# Mutating a minibinder against a Cellulomonas RsiG-like protein

A leucine near the end of the target's last helix is the landmark of this site, with side chains from separate binder helices gathered around it. The target is an RsiG-like domain-containing protein from Cellulomonas, and its partner is a 71-residue helical minibinder. Every structure and binding effect here is computed rather than measured.

Target sequence: MTSSALGHPLDELRQERRALRAEQARVGRWRRVVRARMDLVVASAARPEDLGAGMASVLPVDVVLEAPPPAALAGALEGTAAVREVGVLPALRDLDARLARYEDGVEQALHRVTDRLVERLARDPGAVAGLLARTTGRG

Starting binder: SKLQTLEVMIALYLAAPSKKDHLEMLDKLAKVTPQKAFVLKKRDLLENSDEAFKEFEKFAKSYTAAVKAAN

The two are predicted to dock like this:
């Protein structure tokens, strides 16, 4: 098959598989973001207690001095009020569930394309020879 | 045809170079090849030894280069 805009059937399967792998990675990254935000909302629901109170009797002095004061801890949450709002939790859960269904669909399509690729190469010595003669991608 | 099957395994590696993807492709190949025992033996070797996988990668690249030079 000469170089053309129509592409080689094996190259189309390889291209589809690469695209699905990339989409799988993208949806995984979005799920990590959504879950991190949900984790922050949950963790913020109960205000953590201050540190270091009464610890001088059971900790070495050099360790007690490392305890961050309340202002430093509060400063770590500065500017995060909108992302910590508990009211968004139902919407985030719905979004994660939708992402989970999409991720499953992408994974299923990836398995089907991978099966087709393996079957094509297992049955067709010409396809194997062509791939070995070319580099990855269109050459 | 063990050589033919080895060429398929090399082609599958070129399509998906990671060890995890390659092992998955060999599992699928074993289901459709008349050389099932050969494929599974190689798959087990590659799964259990990172050194064996690196040697397979070197072989696959050398074989592919030799095929390209012949064309």
């Amino acid at each position: 098959m000469t170089s053309s805009a129509l592409g080689h059937p094996l190259d189309e399967l390889r291209q589809e598989r690469r695209a699905l792998r990339a989409e799988q990675a993208r949806v995984g990254r979005w799920r990590r973001v959504v879950r991190a935000r949900m984790d922050l909302v949950v963790a913020s629901a109960a205000r953590p207690e201050d540190l270091g109170a009464g610890m001088a009797s059971v900790l070495p002095v050099d360790v007690v001095l490392e305890a961050p004061p309340p202002a430093a801890l509060a400063g770590a949450l500065e500017g995060t009020a909108a992302v910590r709002e508990v009211g968004v939790l139902p919407a985030l859960r719905d979004l994660d569930a939708r992402l989970a269904r999409y991720e499953d669909g992408v994974e299923q399509a990836l398995h089907r394309v991978t099966d087709r690729l393996v079957e094509r190469l297992a049955r067709d010595p010409g396809a194997v020879a062509g791939l070995l003669a070319r580099t990855t991608g269109r050459g | 045809s063990k050589l033919q099957t080895l060429e398929v395994m090399i082609a599958l590696y070129l399509a998906a170079p990671s060890k995890k993807d390659h092992l998955e492709m060999l599992d699928k190949l074993a289901k459709v090849t008349p050389q099932k025992a050969f494929v599974l033996k190689k798959r087990d070797l590659l799964e259990n030894s990172d050194e064996a996988f690196k040697e397979f990668e070197k072989f696959a690249k050398s074989y592919t280069a030799a095929v390209k030079a012949a064309n």

That leucine is target L132. Each mutant is built on the best design so far, and its mutations are carried forward only where stated.

## A11L + N71W

With A11L + N71W, predicted association with the target deteriorates sharply. Binder A11, in helix 1, rests against target L121, while the terminal N71 only grazes target A133. The mutant has no reliable pose. Crowding at position 11 is plausible, but the two mutations cannot be separated.

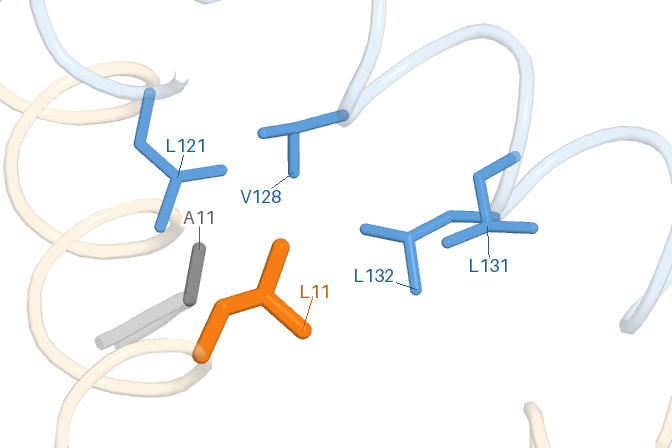
A11L, with the old side chain gray, the new one orange, and target L121, V128, L131 and L132 blue. These views use one predicted model apiece and draw its polar contacts as dashes; some don't hold up in repeat predictions, and the text doesn't count them.

## A11D

For this binder, A11D is predicted to hinder binding severely, and no convincing complex forms. The spot against target L121 probably suits a small nonpolar group, since burying a carboxylate costs it its water.

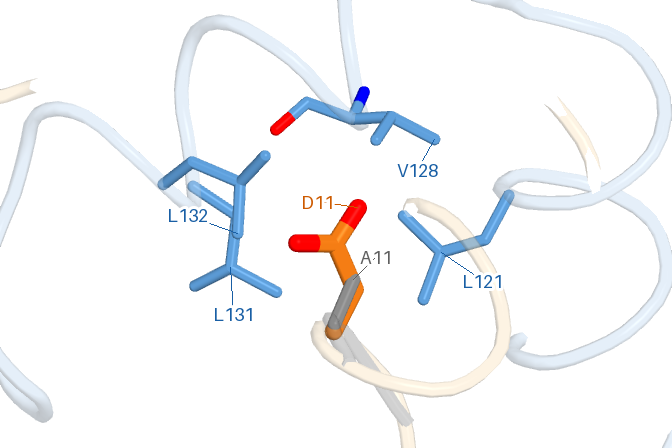
A11D laid onto the earlier pose, with target L121, V128, L131 and L132.

## E7Q

Modelled binding moves upward after E7Q, which is carried forward. In helix 1, binder E7 lies against target L132, whereas Q7 merely brushes target V128. These contacts do not explain the gain, though removing a charge beside a hydrophobic patch may help.

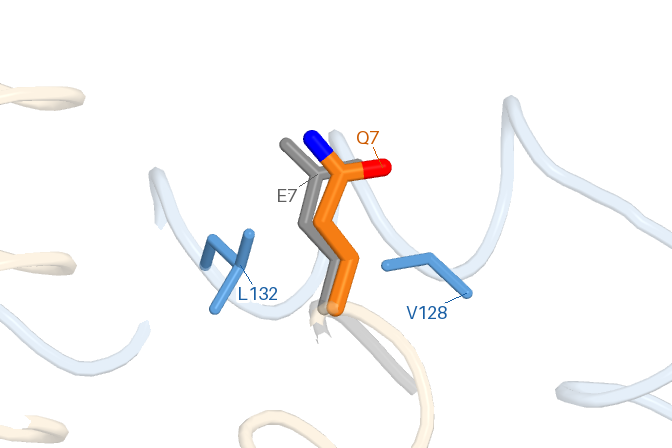
E7Q beside target V128 and L132.

## E24R

The prediction places E24R far below the best design so far. Binder E24, in helix 2, hydrogen-bonds to target H111, and the mutant cannot be placed with confidence. Arginine is longer and cannot act as glutamate's kind of acceptor, which may account for the loss.

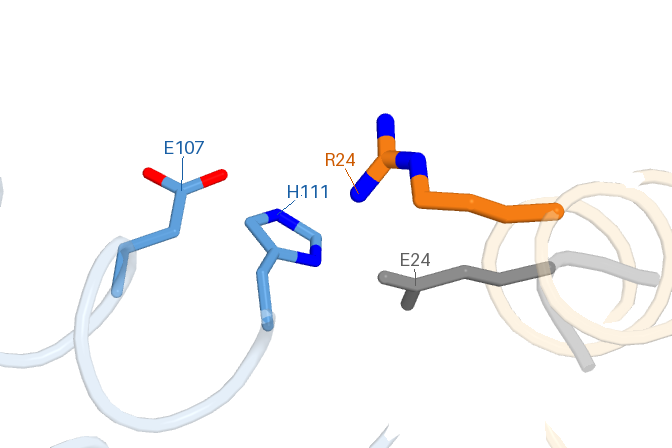
E24R with target E107 and H111.

## L12R + K68R

L12R + K68R is predicted to leave a much poorer binder. Binder L12, in helix 1, nestles against target V118 and L121, while K68, in helix 4, skims target T136 and G137. No dependable pose remains. A charge in the hydrophobic patch is the likelier cause, but neither mutation is tested alone.

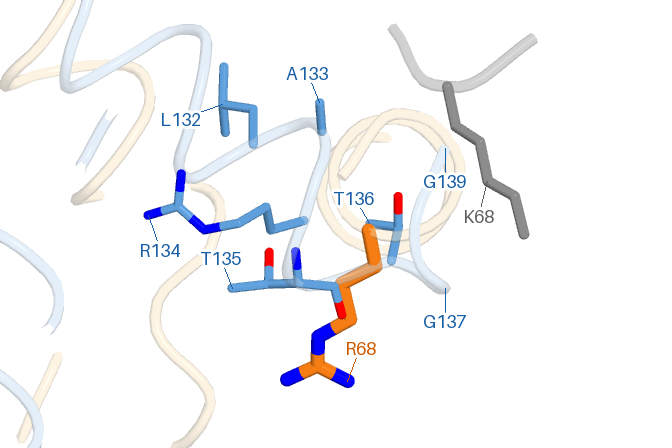
K68R laid onto the earlier pose, with target L132 through G137 and G139.

## L29V

With L29V, computed association falls steeply. Binder L29, in helix 2, leans on target V118, and the mutant finds no clear binding position. Valine is shorter and less comfortable in a helix, so hydrophobicity alone appears insufficient.

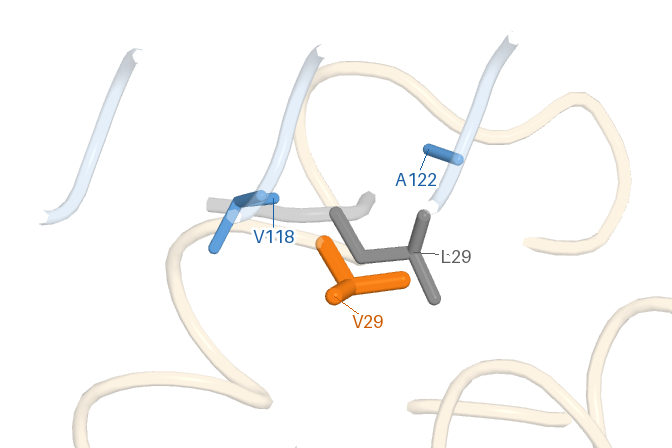
L29V near target V118 and A122.

## K28R + L29G

K28R + L29G is expected to hinder binding greatly. Binder K28, in helix 2, lies along target T114, D115 and V118 and forms a salt bridge with D115. The mutant's placement is uncertain. Arginine keeps the charge, but glycine removes the side chain that meets target V118 and may loosen the helix. Either mutation could contribute.

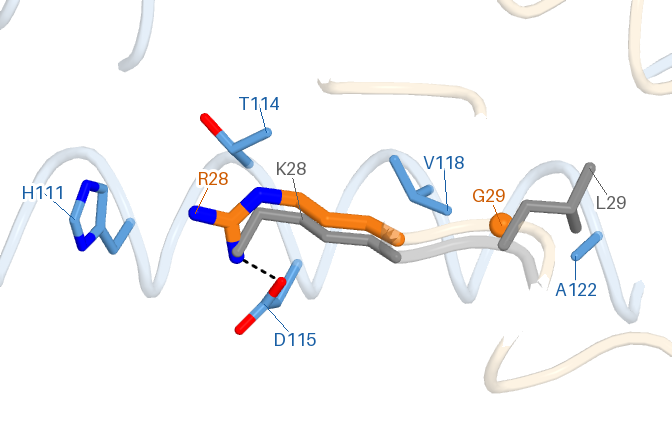
K28R + L29G with target H111, T114, D115, V118 and A122.

## Q7V + V8F

Per the model, binding moves far downward after Q7V + V8F. In helix 1, binder Q7 hardly reaches target V128, whereas V8 fits against target L121 and A122. No trustworthy pose emerges. Phenylalanine may be too bulky there, although Q7V could share the blame.

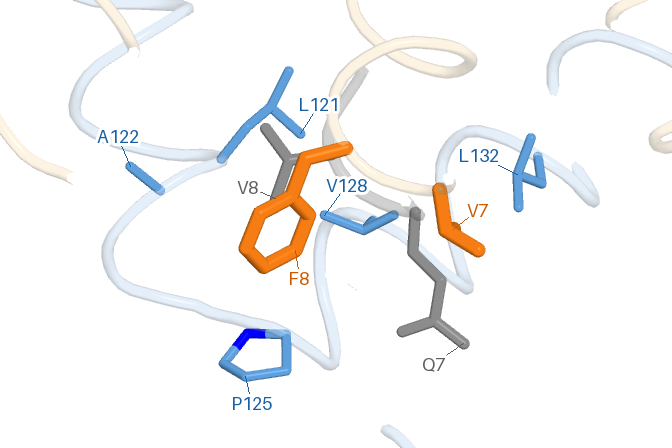
Q7V + V8F with target L121, A122, P125, V128 and L132.

## L14Q + D21W

The prediction puts L14Q + D21W above the best design so far, and both mutations are carried forward. At the end of helix 1, binder L14 touches target T135. Q14 keeps that contact, reaches target L132, and makes backbone-mediated hydrogen bonds with target R14 and G139. In helix 2, binder D21 gives up salt bridges to target R17 and R21, and the tryptophan lies against target R21 and L110.

Binder Y13 and A16 also gain backbone hydrogen bonds with target R138. A better grip on the target's tail may explain the gain, but neither mutation can claim it alone.

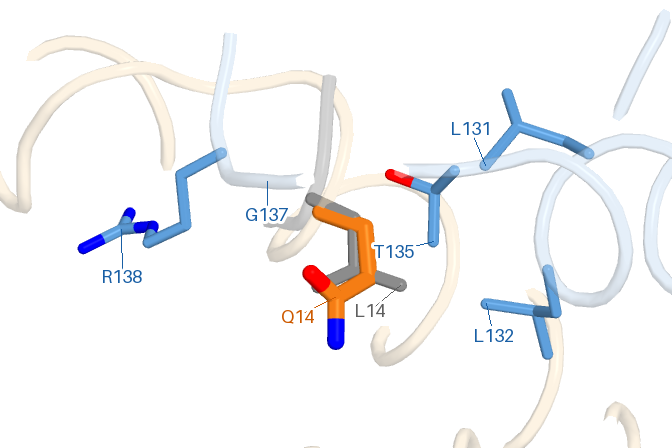
L14Q with target L131, L132, T135, G137 and R138.

## P17Y + T64M

P17Y + T64M is predicted to make a far poorer binder. Binder P17, in the loop after helix 1, rests on target R21, and T64, in helix 4, meets target L132. The mutant yields no credible complex. Losing proline's rigidity or crowding L132 could each be responsible.

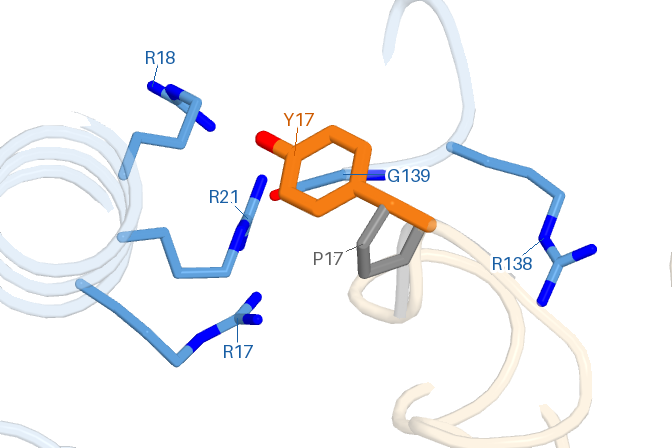
P17Y laid onto the earlier pose, with target R17, R18, R21, R138 and G139.

## S18D

With S18D, modelled association deteriorates markedly. Binder S18, in the same loop, has a backbone hydrogen bond with target R138. An aspartate near arginine looks attractive, yet no reliable pose results. The contacts leave this unexplained, though the loop's shape may depend on serine.

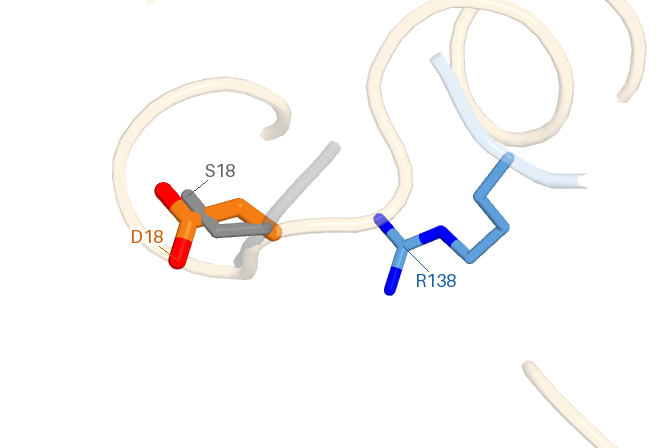
S18D laid onto the earlier pose, beside target R138.

## W21D + K61E

For this binder, W21D + K61E is predicted to help binding, and both are carried forward. The restored D21 trades tryptophan's contact with target L110 for salt bridges to target R17 and R21. In helix 4, binder K61 has no lasting partner, while E61 just reaches target R138. Both mutations make the binder more negative near target arginines, which may explain their joint benefit.

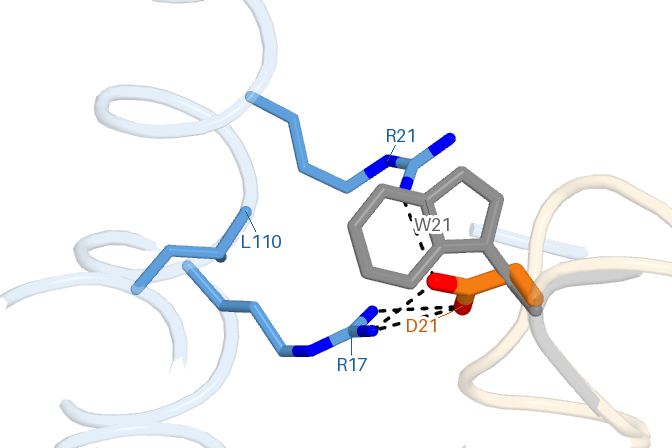
W21D with target R17, R21 and L110.

## L29W + Y63N

Computed binding drops a long way after L29W + Y63N. Binder W29 still meets target V118 and adds A122, but in helix 4, N63 loses the tyrosine's contact with target L132. The pose shifts: binder V8 and A11 meet target P125, while V8 leaves target L121 and binder I10 leaves L132. Added bulk on one helix and lost packing on another may together unseat the binder.

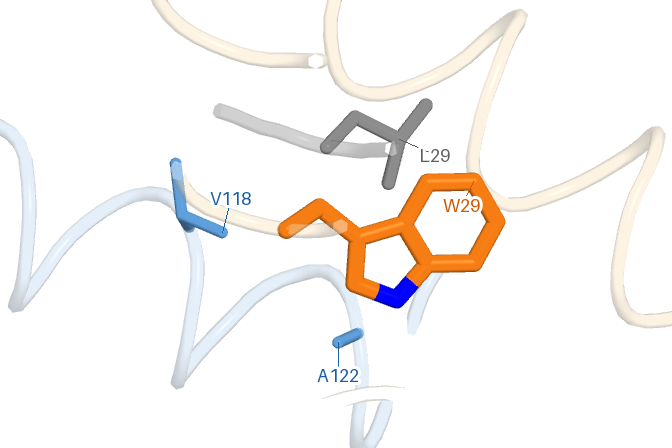
L29W near target V118 and A122.

## Q7L + A16Q

The calculation ranks Q7L + A16Q far below the best design so far. Binder L7, like Q7, only grazes target V128. In the loop, binder Q16 keeps alanine's backbone hydrogen bond with target R138 and adds a hydrogen bond to target R17. However, binder V8, Q14 and P17 lose their packing with target A122, T135 and G139, respectively. Those losses may outweigh the new bond and fresh contacts with target P125 and A129.

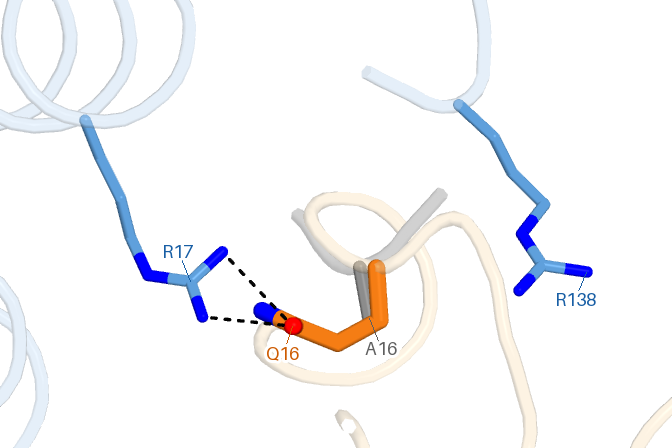
A16Q with target R17 and R138.

## Y13F + D21M

Y13F + D21M is predicted to leave a poorer binder. In helix 1, binder F13 preserves tyrosine's contacts with target R138. Binder M21 only brushes target R17 and R21, so the salt bridges disappear, and binder I10 and A11 come away from target L132 and L121. The lost charge is a reasonable suspect, though it is not isolated.

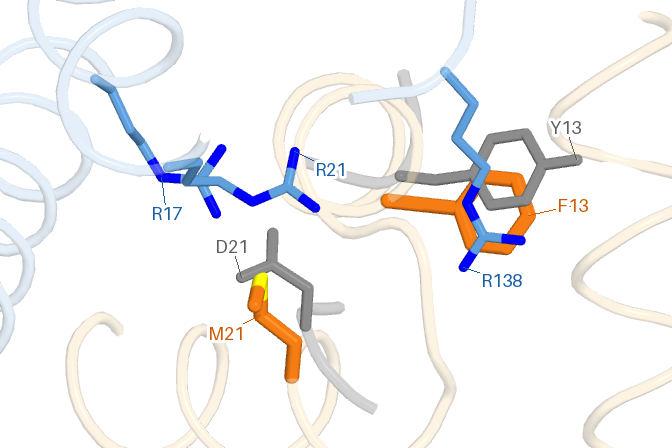
Y13F + D21M with target R17, R21 and R138.

## Q14Y + S18Q

With Q14Y + S18Q, predicted association weakens greatly. Binder Y14 keeps the contacts with target L132, T135 and G139 and adds G137, but loses the bond to target R14. Binder Q18 loses serine's hold on target R138. The backbone bonds of binder Y13 and A16 with R138 also go, although Y13 finds another hydrogen bond to it. Disruption of this network probably contributes.

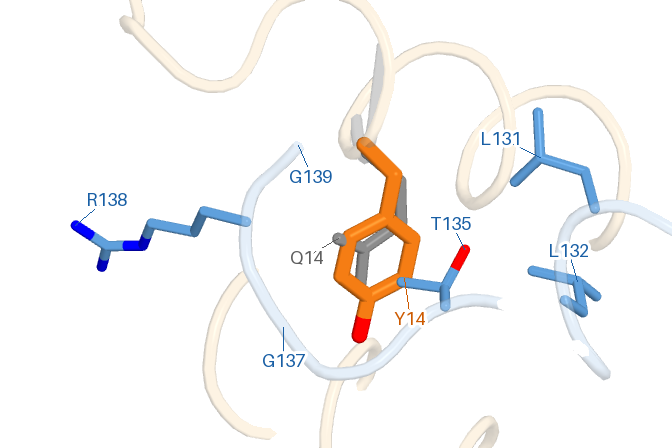
Q14Y with target L131, L132, T135, G137, R138 and G139.

## E7Q + L14Q + K61E: the overall best

The best design carries these three mutations, with position 21 back at aspartate. It is predicted to bind far better than the start, and its interface is modelled with confidence.

Final binder: SKLQTLQVMIALYQAAPSKKDHLEMLDKLAKVTPQKAFVLKKRDLLENSDEAFKEFEKFAESYTAAVKAAN

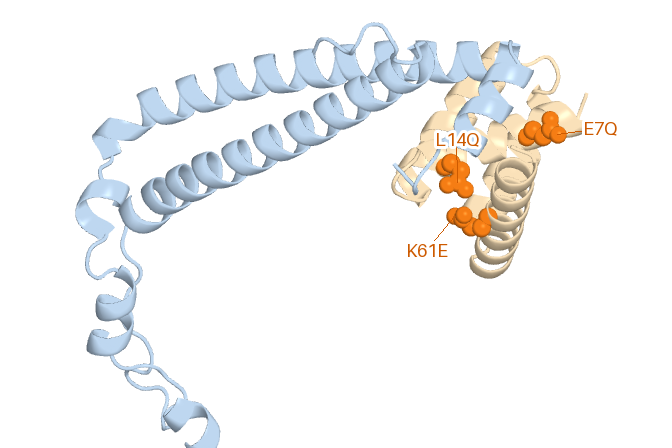
The final complex, with the target pale blue, the binder pale orange, and side chains that differ from the start as orange spheres.

## What this target wants

The predictions favor a closely fitted, largely nonpolar center. Binder V8, A11 and L12 cover target L121, while binder M25 and L29 cover target V118. Binder I10, Y63, T64 and V67 surround target L132. Position 11 seems to want a small side chain, position 29 a leucine, and position 7 glutamine over glutamate.

Around that center, they favor complementary polar groups: binder D21 facing target R17 and R21, binder K28 facing target D115, and binder E57 and E61 near target R138. Binder Y13, Q14, A16, P17 and S18 hold the target's tail, largely through backbone hydrogen bonds.

They argue against aspartate at binder positions 11 or 18, arginine at 24 and valine at 29. Less directly, the paired mutations warn against adding bulk or charge to the hydrophobic center, or enlarging the loop's side chains.